Q: The target is an ArnR1-like winged helix-turn-helix domain-containing protein from Nitrososphaerota.

Target sequence: MSERWSPEDNETLWPWLLRGIYEMKGGVVGRTVLMTNVVEYIKAKNYWGNELELEKYLRINAGDSYRRNLYKITRWMIDRGFLRNHADFHEVSITRQGINMLGKHFPEFQ

Starting antibody Fv, numbered sequentially along each chain: VH: EVQLVQSGAEVKKPGESLKISCKGSGYTFTFFAYGWVRQMPGKGLEWMGMIFPARSKTYYSEKFKVQVTISADKSISTAYLQWSSLKASDTAMYYCARDFSPKSLFYGYWGQGTLVTVSS VL: DIVMTQTPLSLSVTPGQPASISCRSSQSLLSPLGRTLLHWYLQKPGQSPQLLIYEASNRASGVPDRFSGSGSGTDFTLKISRVEAEDVGVYYCMQTRSSTGTFGQGTKVEIK

This is the structural model for those sequences.
């Protein structure tokens, strides 16, 4: 039984985190977002009607695991060019490539 | 070696309080959520609620939200289910259950059950 | 709340014959993260429930391959290809698509 972050977790979660960053305008001139605030934003939007799924993936209610997992996926998204790192792999903005990828995943954003 | 060991059977009178326990061992307790499930005599399974012990985050079925309190003590790896005032209708078997894995939304491990009998 | 309806509620089966249990939900159990959040449990007489099938079609560890789960959306089926005496008990479907899970009513399987 794996308690560790896996490559599949990145593929599952990146579209939703990227969507949250875009909707919070984290990439509009002079604006960045904190990834923990992005998580709270997408929980509040409740896109899937069950906040527990995101909470369990990120282990939001498991303390140290939450911050470690959020760091891992944020870094993965930066490495792929979806995000620009402003500070500590936590304060970010969406790149043009990130906007393009969001549009490919969610057709309503094209 | 994941084990969930529940406290022993209880015989109570209406109006008494009760707190039953579920102790987890063989793993890191705070990585998982714990559910409580009621089974009235001759009836099916009913989900009551759950707790994430690390931050004491709870979720309750609307049916049980005001009837019971779910809590945990991280220092002794134990989840609890408690009533402030028992009713005869609380007579049932109560199971605790743990997530299969930290990411799963289904129970993979179950306690042995605690039989609670409430009679006047 | 998502309502879970099982049929039949009781089933008498001759040993070696197949059995099929249906579970229907009042709304789709497919999540935006691509998981079908429908699970099957067996409670043998005098025992705690045990996981059989998770996420519609995946057998839990140690579950014989005569058990299979299928379905999507709102309609789900548990099949036992050849019922054995040890399969006696009550079978429950459970949804966890909502933050408040619900069980079906249960299907009691007996040997004729």
């Amino acid at each position: 039984m794996s308690e560790r972050w896996s490559p599949e977790d990145n593929e599952t979660l990146w579209p939703w985190l990227l969507r949250g960053i875009y909707e919070m305008k984290g990439g509009v001139v002079g604006r960045t977002v904190l990834m923990t605030n992005v998580v709270e934003y997408i929980k509040a939007k409740n896109y899937w009607g069950n906040e527990l799924e995101l909470e369990k993936y990120l282990r939001i209610n498991a303390g140290d695991s939450y911050r470690r997992n959020l760091y891992k996926i944020t870094r993965w998204m930066i490495d792929r060019g979806f995000l620009r790192n402003h500070a500590d792999f936590h304060e970010v903005s969406i790149t043009r490539q990130g906007i393009n990828m969001l549009g490919k995943h969610f057709p309503e954003f094209q | 070696e994941v084990q969930l060991v529940q406290s022993g059977a209880e015989v109570k009178k209406p109006g008494e309080s009760l707190k039953i326990s579920c102790k987890g061992s063989g793993y890191t307790f705070t990585f998982f959520a714990y559910g409580w499930v009621r089974q009235m005599p001759g009836k099916g399974l009913e989900w009551m609620g759950m707790i994430f012990p690390a931050r004491s985050k709870t979720y309750y079925s609307e049916k049980f939200k005001v009837q019971v309190t779910i809590s945990a003590d991280k220092s002794i790896s134990t989840a609890y289910l408690q009533w402030s005032s028992l009713k005869a209708s609380d007579t049932a078997m109560y199971y605790c259950a743990r997530d299969f894995s930290p990411k799963s939304l289904f129970y993979g491990y179950w306690g042995q059950g605690t039989l609670v009998t409430v009679s006047s | 709340d998502i309502v879970m309806t099982q049929t039949p509620l009781s089933l008498s089966v001759t040993p070696g014959q197949p059995a099929s249990i249906s579970c229907r939900s009042s709304q789709s159990l497919l999540s935006p993260l691509g998981r079908t959040l429908l699970h099957w449990y067996l409670q043998k007489p005098g025992q705690s429930p045990q996981l059989l099938i998770y996420e519609a079609s995946n057998r839990a560890s140690g579950v014989p391959d005569r058990f299979s789960g299928s379905g999507s959306g709102t309609d789900f089926t548990l099949k036992i290809s050849r019922v054995e005496a040890e399969d006696v008990g009550v079978y429950y479907c459970m949804q966890t698509r909502s933050s408040t899970g619900t069980f079906g009513q249960g299907t009691k399987v007996e040997i004729k």

A: All structures and changes in binding here come from computation, with nothing measured.

Q: For the first round, can I order heavy-chain F31N with R98Y without worrying about losing binding?

A: No, binding likely drops. Heavy-chain F31, in CDR-H1, has no stable target contact, and heavy-chain R98 only grazes target M1. The variant cannot be placed reliably on the target, so the contacts don't explain the loss, and neither edit can be singled out.

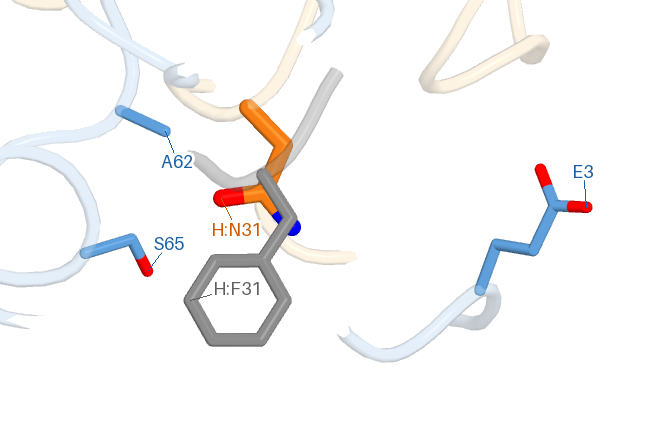
Heavy-chain F31N, with the old side chain gray, the new one orange, and target E3, A62 and S65 blue. Here and below, any dashes link polar atoms that lie close in one sampled model; a bond that most other predictions lack is treated as absent in the text.

Q: Might the heavy-chain F52Y variant be expected to bind more poorly?

A: Yes, poorer binding is expected. This CDR-H2 phenylalanine rests against target L52, K56 and N61. Tyrosine adds just a hydroxyl, which may be hard to accommodate in this design, though its placement is uncertain.

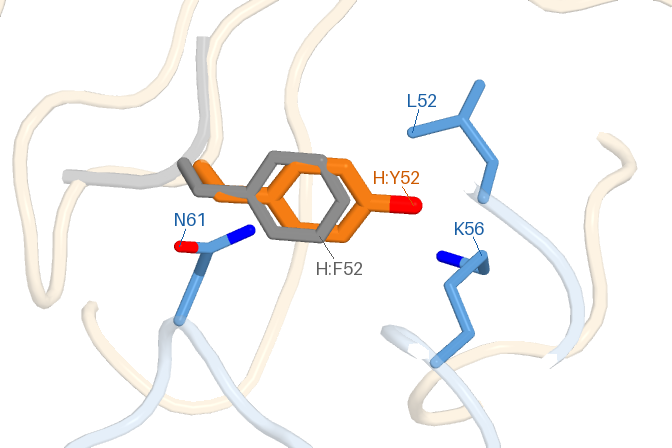
Heavy-chain F52Y laid onto the earlier design's pose, beside target L52, K56 and N61.

Q: How would you describe the impact of heavy-chain K103H on binding?

A: Strongly negative, most likely. The CDR-H3 lysine forms a salt bridge with target D9 and lies against target Y57. No dependable pose emerges with histidine, which is shorter and mostly uncharged and presumably cannot keep that bridge.

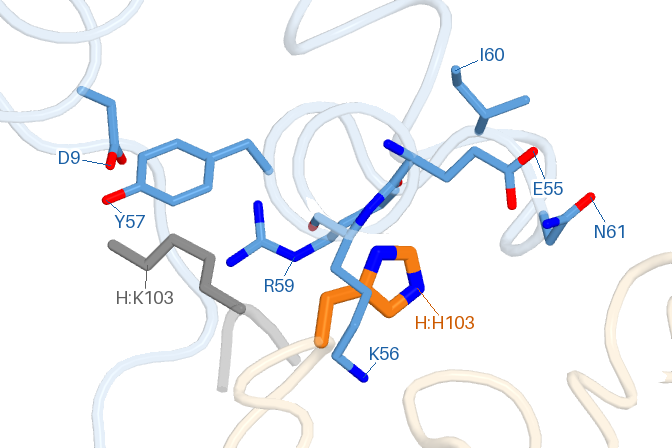
Heavy-chain K103H overlaid on the earlier pose, with target residues including D9 and Y57.

Q: Does heavy-chain F100L weaken the interaction with the target?

A: Yes, it is predicted to weaken it sharply. This CDR-H3 phenylalanine only brushes target M1, and the variant's binding mode is unclear, so direct contacts don't account for the drop. The ring may help support the loop.

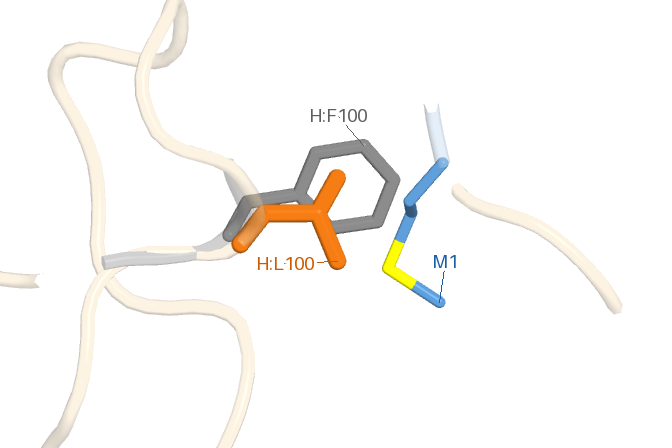
Heavy-chain F100L overlaid on the earlier pose, near target M1.

Q: Can I order light-chain L33R without risking binding?

A: No, binding likely falls steeply. The CDR-L1 leucine nestles among target T12, L13, W48, E53 and Y57. Arginine yields no trustworthy pose; a long, charged side chain probably suits this largely hydrophobic patch badly, even with a glutamate nearby.

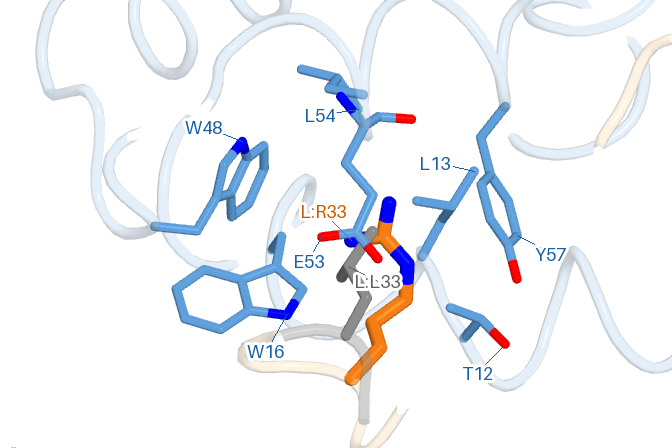
Light-chain L33R laid onto the earlier pose, among target T12, L13, W48, E53 and Y57.

Q: Might heavy-chain L105Y be expected to reduce binding?

A: Yes, weaker binding is expected. This CDR-H3 leucine fits against target L52, E53 and K56. The larger tyrosine may crowd that helix, although the modelled complex is too uncertain to confirm it.

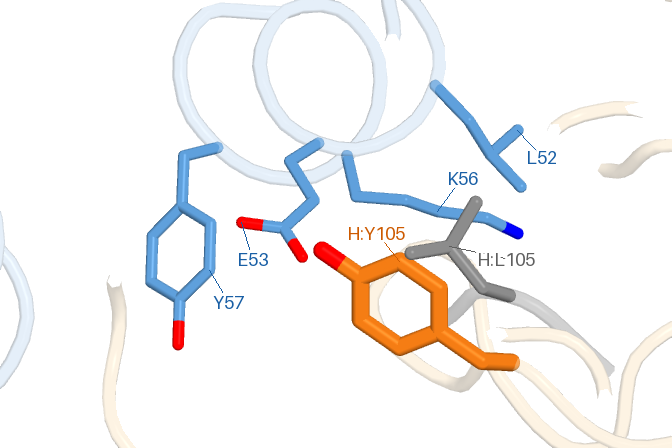
Heavy-chain L105Y with target L52, E53, K56 and Y57.

Q: What impact would you expect from heavy-chain F31D?

A: A strongly positive one, most likely. Where phenylalanine has no lasting partner, aspartate makes a salt bridge with target R59, along with a backbone hydrogen bond. Matching that positive charge seems to put an idle position to work. This variant replaces the starting design as the template for further edits.

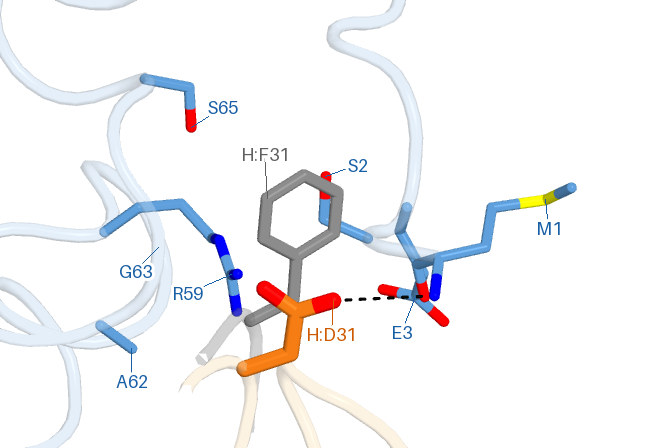
Heavy-chain F31D with target residues including E3, R59 and A62.

Q: Does light-chain P32L weaken the interaction relative to that template?

A: Yes, the modelled interaction weakens. The CDR-L1 proline sits against target W16 and W48. Leucine keeps both and adds target Y47, but two backbone hydrogen bonds disappear: heavy-chain D31 to target R59, and light-chain S98 to target N50. The extra bulk may shift how the antibody sits.

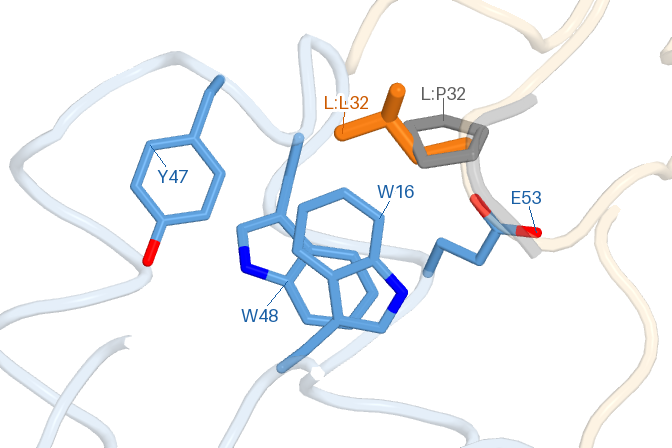
Light-chain P32L with target W16, Y47, W48 and E53.

Q: Could I order light-chain P32T without worrying about binding?

A: No, a large drop is likely. Threonine puts a polar group where proline meets the two target tryptophans, and no reliable pose results. Since both replacements fare worse, proline's compact, rigid ring may matter more than hydrophobicity alone.

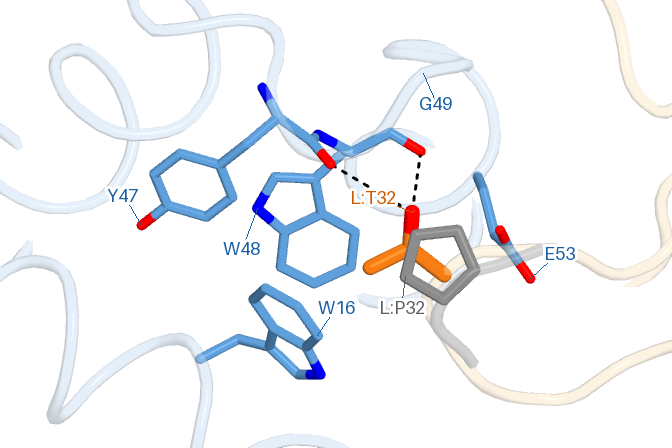
Light-chain P32T with target residues including W16, Y47 and W48.

Q: Might heavy-chain F52Y together with light-chain L37N be expected to bind more poorly?

A: No; the pair should bind better. Heavy-chain Y52 keeps the contact with target L52, trades target K56 for E55, and hydrogen-bonds to target N61. Light-chain N37 hydrogen-bonds to target E53, which the leucine hardly reaches.

Nearby, heavy-chain R55 gains a salt bridge with target E55 but approaches the like-charged target K43, and heavy-chain A54 moves from target A62 to N61. Heavy-chain T30 and D31 lose backbone hydrogen bonds to target G63 and R59, respectively.

Both edits enter the template. F52Y alone fares worse in the starting design, but this variant also carries heavy-chain F31D, so the reversal cannot be credited to L37N alone.

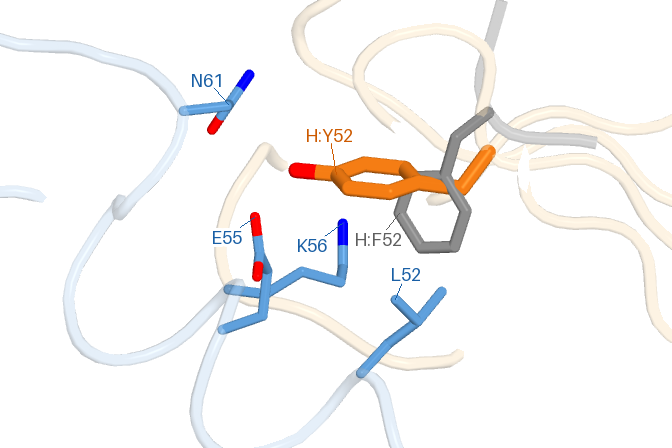
Heavy-chain F52Y, with the old binder laid onto the new pose, beside target L52, E55, K56 and N61.

Q: How would you describe the impact of heavy-chain S101R?

A: Very negative, most likely. This CDR-H3 serine lightly touches target M1, E3 and K56. Arginine might be too large here, or be repelled by the target lysine, but without a credible pose the cause stays open.

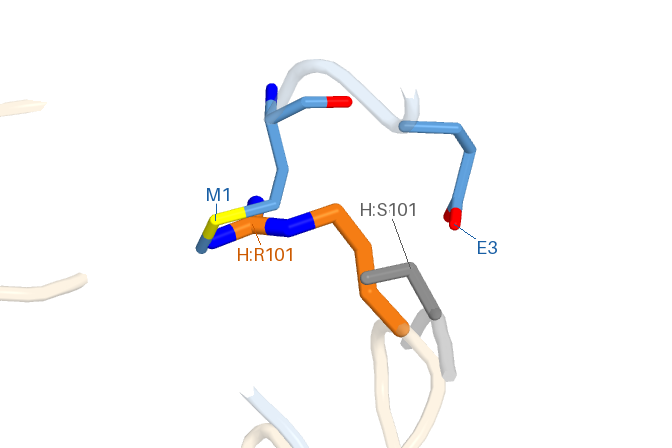
Heavy-chain S101R overlaid on the earlier pose, near target M1 and E3.

Q: Does heavy-chain M50T weaken the interaction?

A: Yes, a large weakening is predicted. Methionine and threonine both only skim target L52, so the local contact explains little. Farther off, light-chain P32 loses contact with target Y47, and light-chain R97 loses its backbone hydrogen bond with target N50. The methionine may help hold the surrounding loops in place.

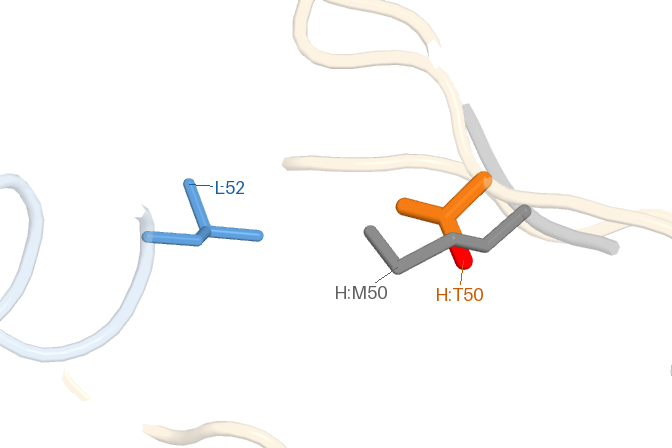
Heavy-chain M50T beside target L52.

Q: Can I order light-chain S99D and count on keeping binding?

A: No, binding likely drops a great deal. The CDR-L3 serine hydrogen-bonds with the backbone of target G49 and E51. Aspartate keeps the latter bond and touches target N50, but brings a negative charge close to target E51. Repulsion may explain why light-chain P32 also loses its hydrogen bond to target W16, and why both it and light-chain R97 lose contacts with target Y47.

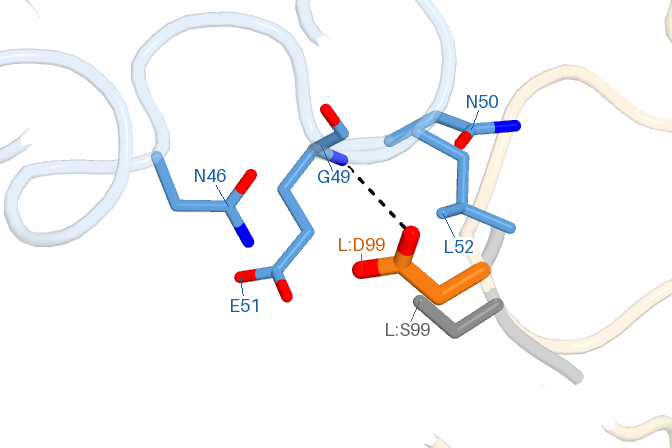
Light-chain S99D with target residues including G49, N50 and E51.

Q: Might a variant with heavy-chain Y52S and light-chain R97Y bind more poorly?

A: Yes, much poorer binding is expected. Heavy-chain S52 scarcely reaches target L52 and N61, giving up the ring's packing and hydrogen bond. Light-chain Y97 keeps the backbone bond with target N50 and leans on target G49, but lacks arginine's hydrogen bonds to the backbone of target Y47 and W48. Either edit could be responsible, or both.

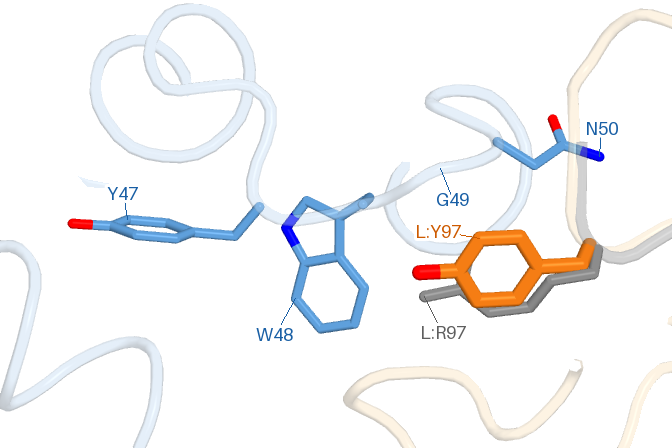
Light-chain R97Y with target Y47, W48, G49 and N50.

Q: How would you describe the effect of light-chain S98Y in this round?

A: Negative, most likely. Tyrosine retains serine's backbone hydrogen bond to target N50 and adds contact with target G49. However, neighbouring light-chain R97 loses hydrogen bonds to target Y47 and N50, and light-chain P32 slips off target Y47. The ring appears to disturb more than it adds.

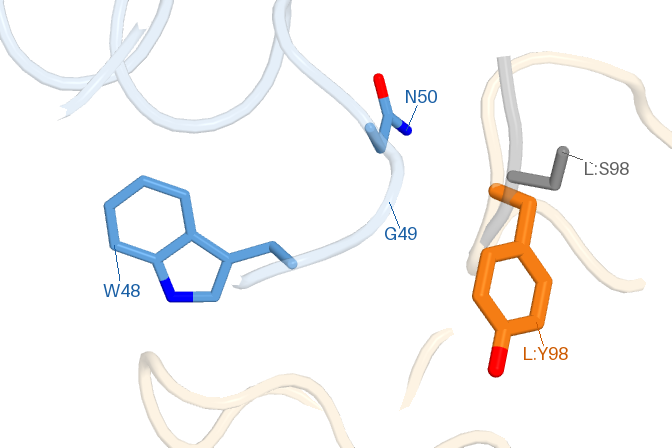
Light-chain S98Y with target W48, G49 and N50.

Q: Does light-chain S31R weaken the interaction?

A: Yes, it should weaken it severely. The CDR-L1 serine hydrogen-bonds to target E53. Arginine could in principle pair with that glutamate, yet no convincing pose emerges. Space may be too tight for such a long side chain.

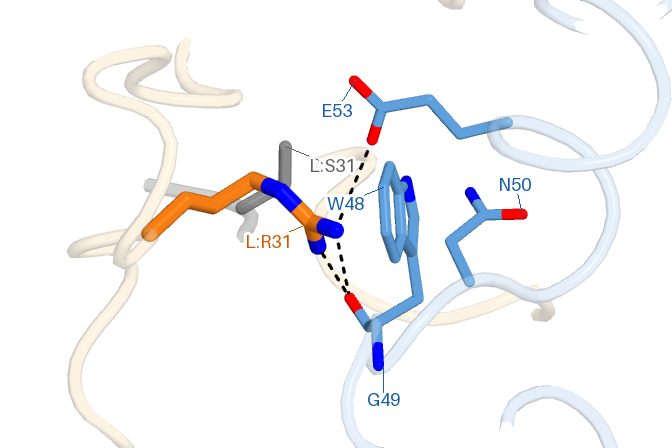
Light-chain S31R with target W48, G49, N50 and E53.

Q: Can I order light-chain G101Y without worrying about losing binding?

A: Yes, binding should improve. This CDR-L3 glycine makes no consistent target contact, whereas tyrosine hydrogen-bonds to target N50. Heavy-chain Y52 also gains a hydrogen bond to target E55. The new ring probably spans a gap to bring its hydroxyl within reach. The edit joins the template.

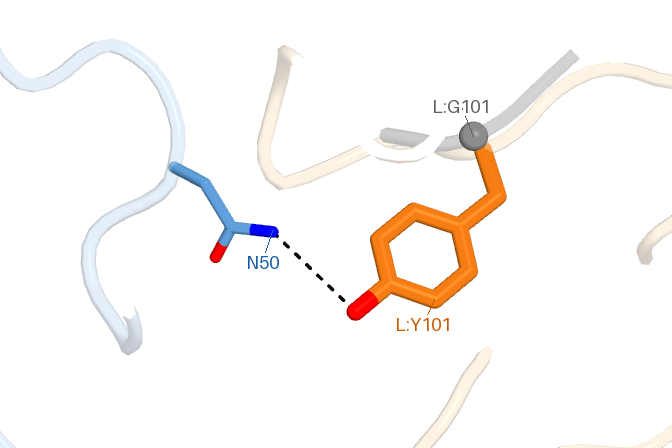
Light-chain G101Y beside target N50.

Q: Which design comes out best overall?

A: The one carrying heavy-chain F31D and F52Y with light-chain L37N and G101Y. It is predicted to bind far better than the start, and its interface is modelled with confidence.

Its sequence: VH: EVQLVQSGAEVKKPGESLKISCKGSGYTFTDFAYGWVRQMPGKGLEWMGMIYPARSKTYYSEKFKVQVTISADKSISTAYLQWSSLKASDTAMYYCARDFSPKSLFYGYWGQGTLVTVSS VL: DIVMTQTPLSLSVTPGQPASISCRSSQSLLSPLGRTNLHWYLQKPGQSPQLLIYEASNRASGVPDRFSGSGSGTDFTLKISRVEAEDVGVYYCMQTRSSTYTFGQGTKVEIK

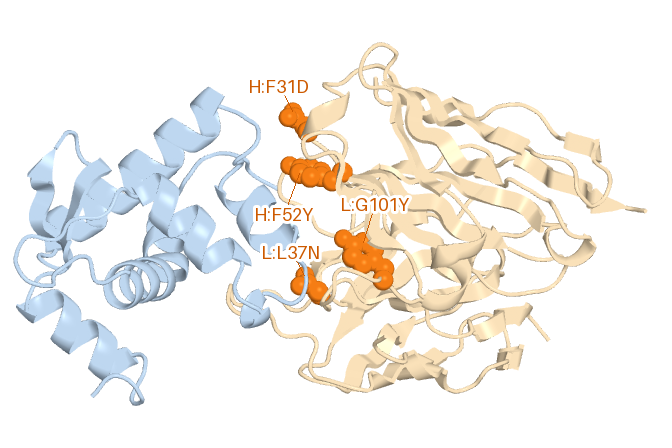
The whole final complex, with the target pale blue, the binder pale orange, and side chains that differ from the start as orange spheres.

Q: What does this target want from a binder?

A: The predictions favor hydrophobic packing surrounded by matched charges and hydrogen bonds. Heavy-chain M50, Y52, Y59 and L105 gather around target L52, while the compact, nonpolar light-chain P32 and L33 cover the target's aromatic patch of W16, Y47, W48 and Y57.

For charges, they favor acidic heavy-chain D31 and D99 opposite target R59 and K56, and basic heavy-chain R55, heavy-chain K57 and light-chain R35 opposite target E55, E51 and E53, respectively. Target E53 also takes a hydrogen bond from the small light-chain S31. Along the target stretch from W48 to E51, hydrogen bonds from light-chain T96, R97, S99 and Y101 carry the interface.

They disfavor bulkier side chains at light-chain 31, 32, 33 and 98 or heavy-chain 101 and 105, and an acid at light-chain 99. Heavy-chain M50, F100 and K103 are best kept, even where direct contact is light. The clearest predicted gains come from giving an unengaged position a specific polar partner on the target.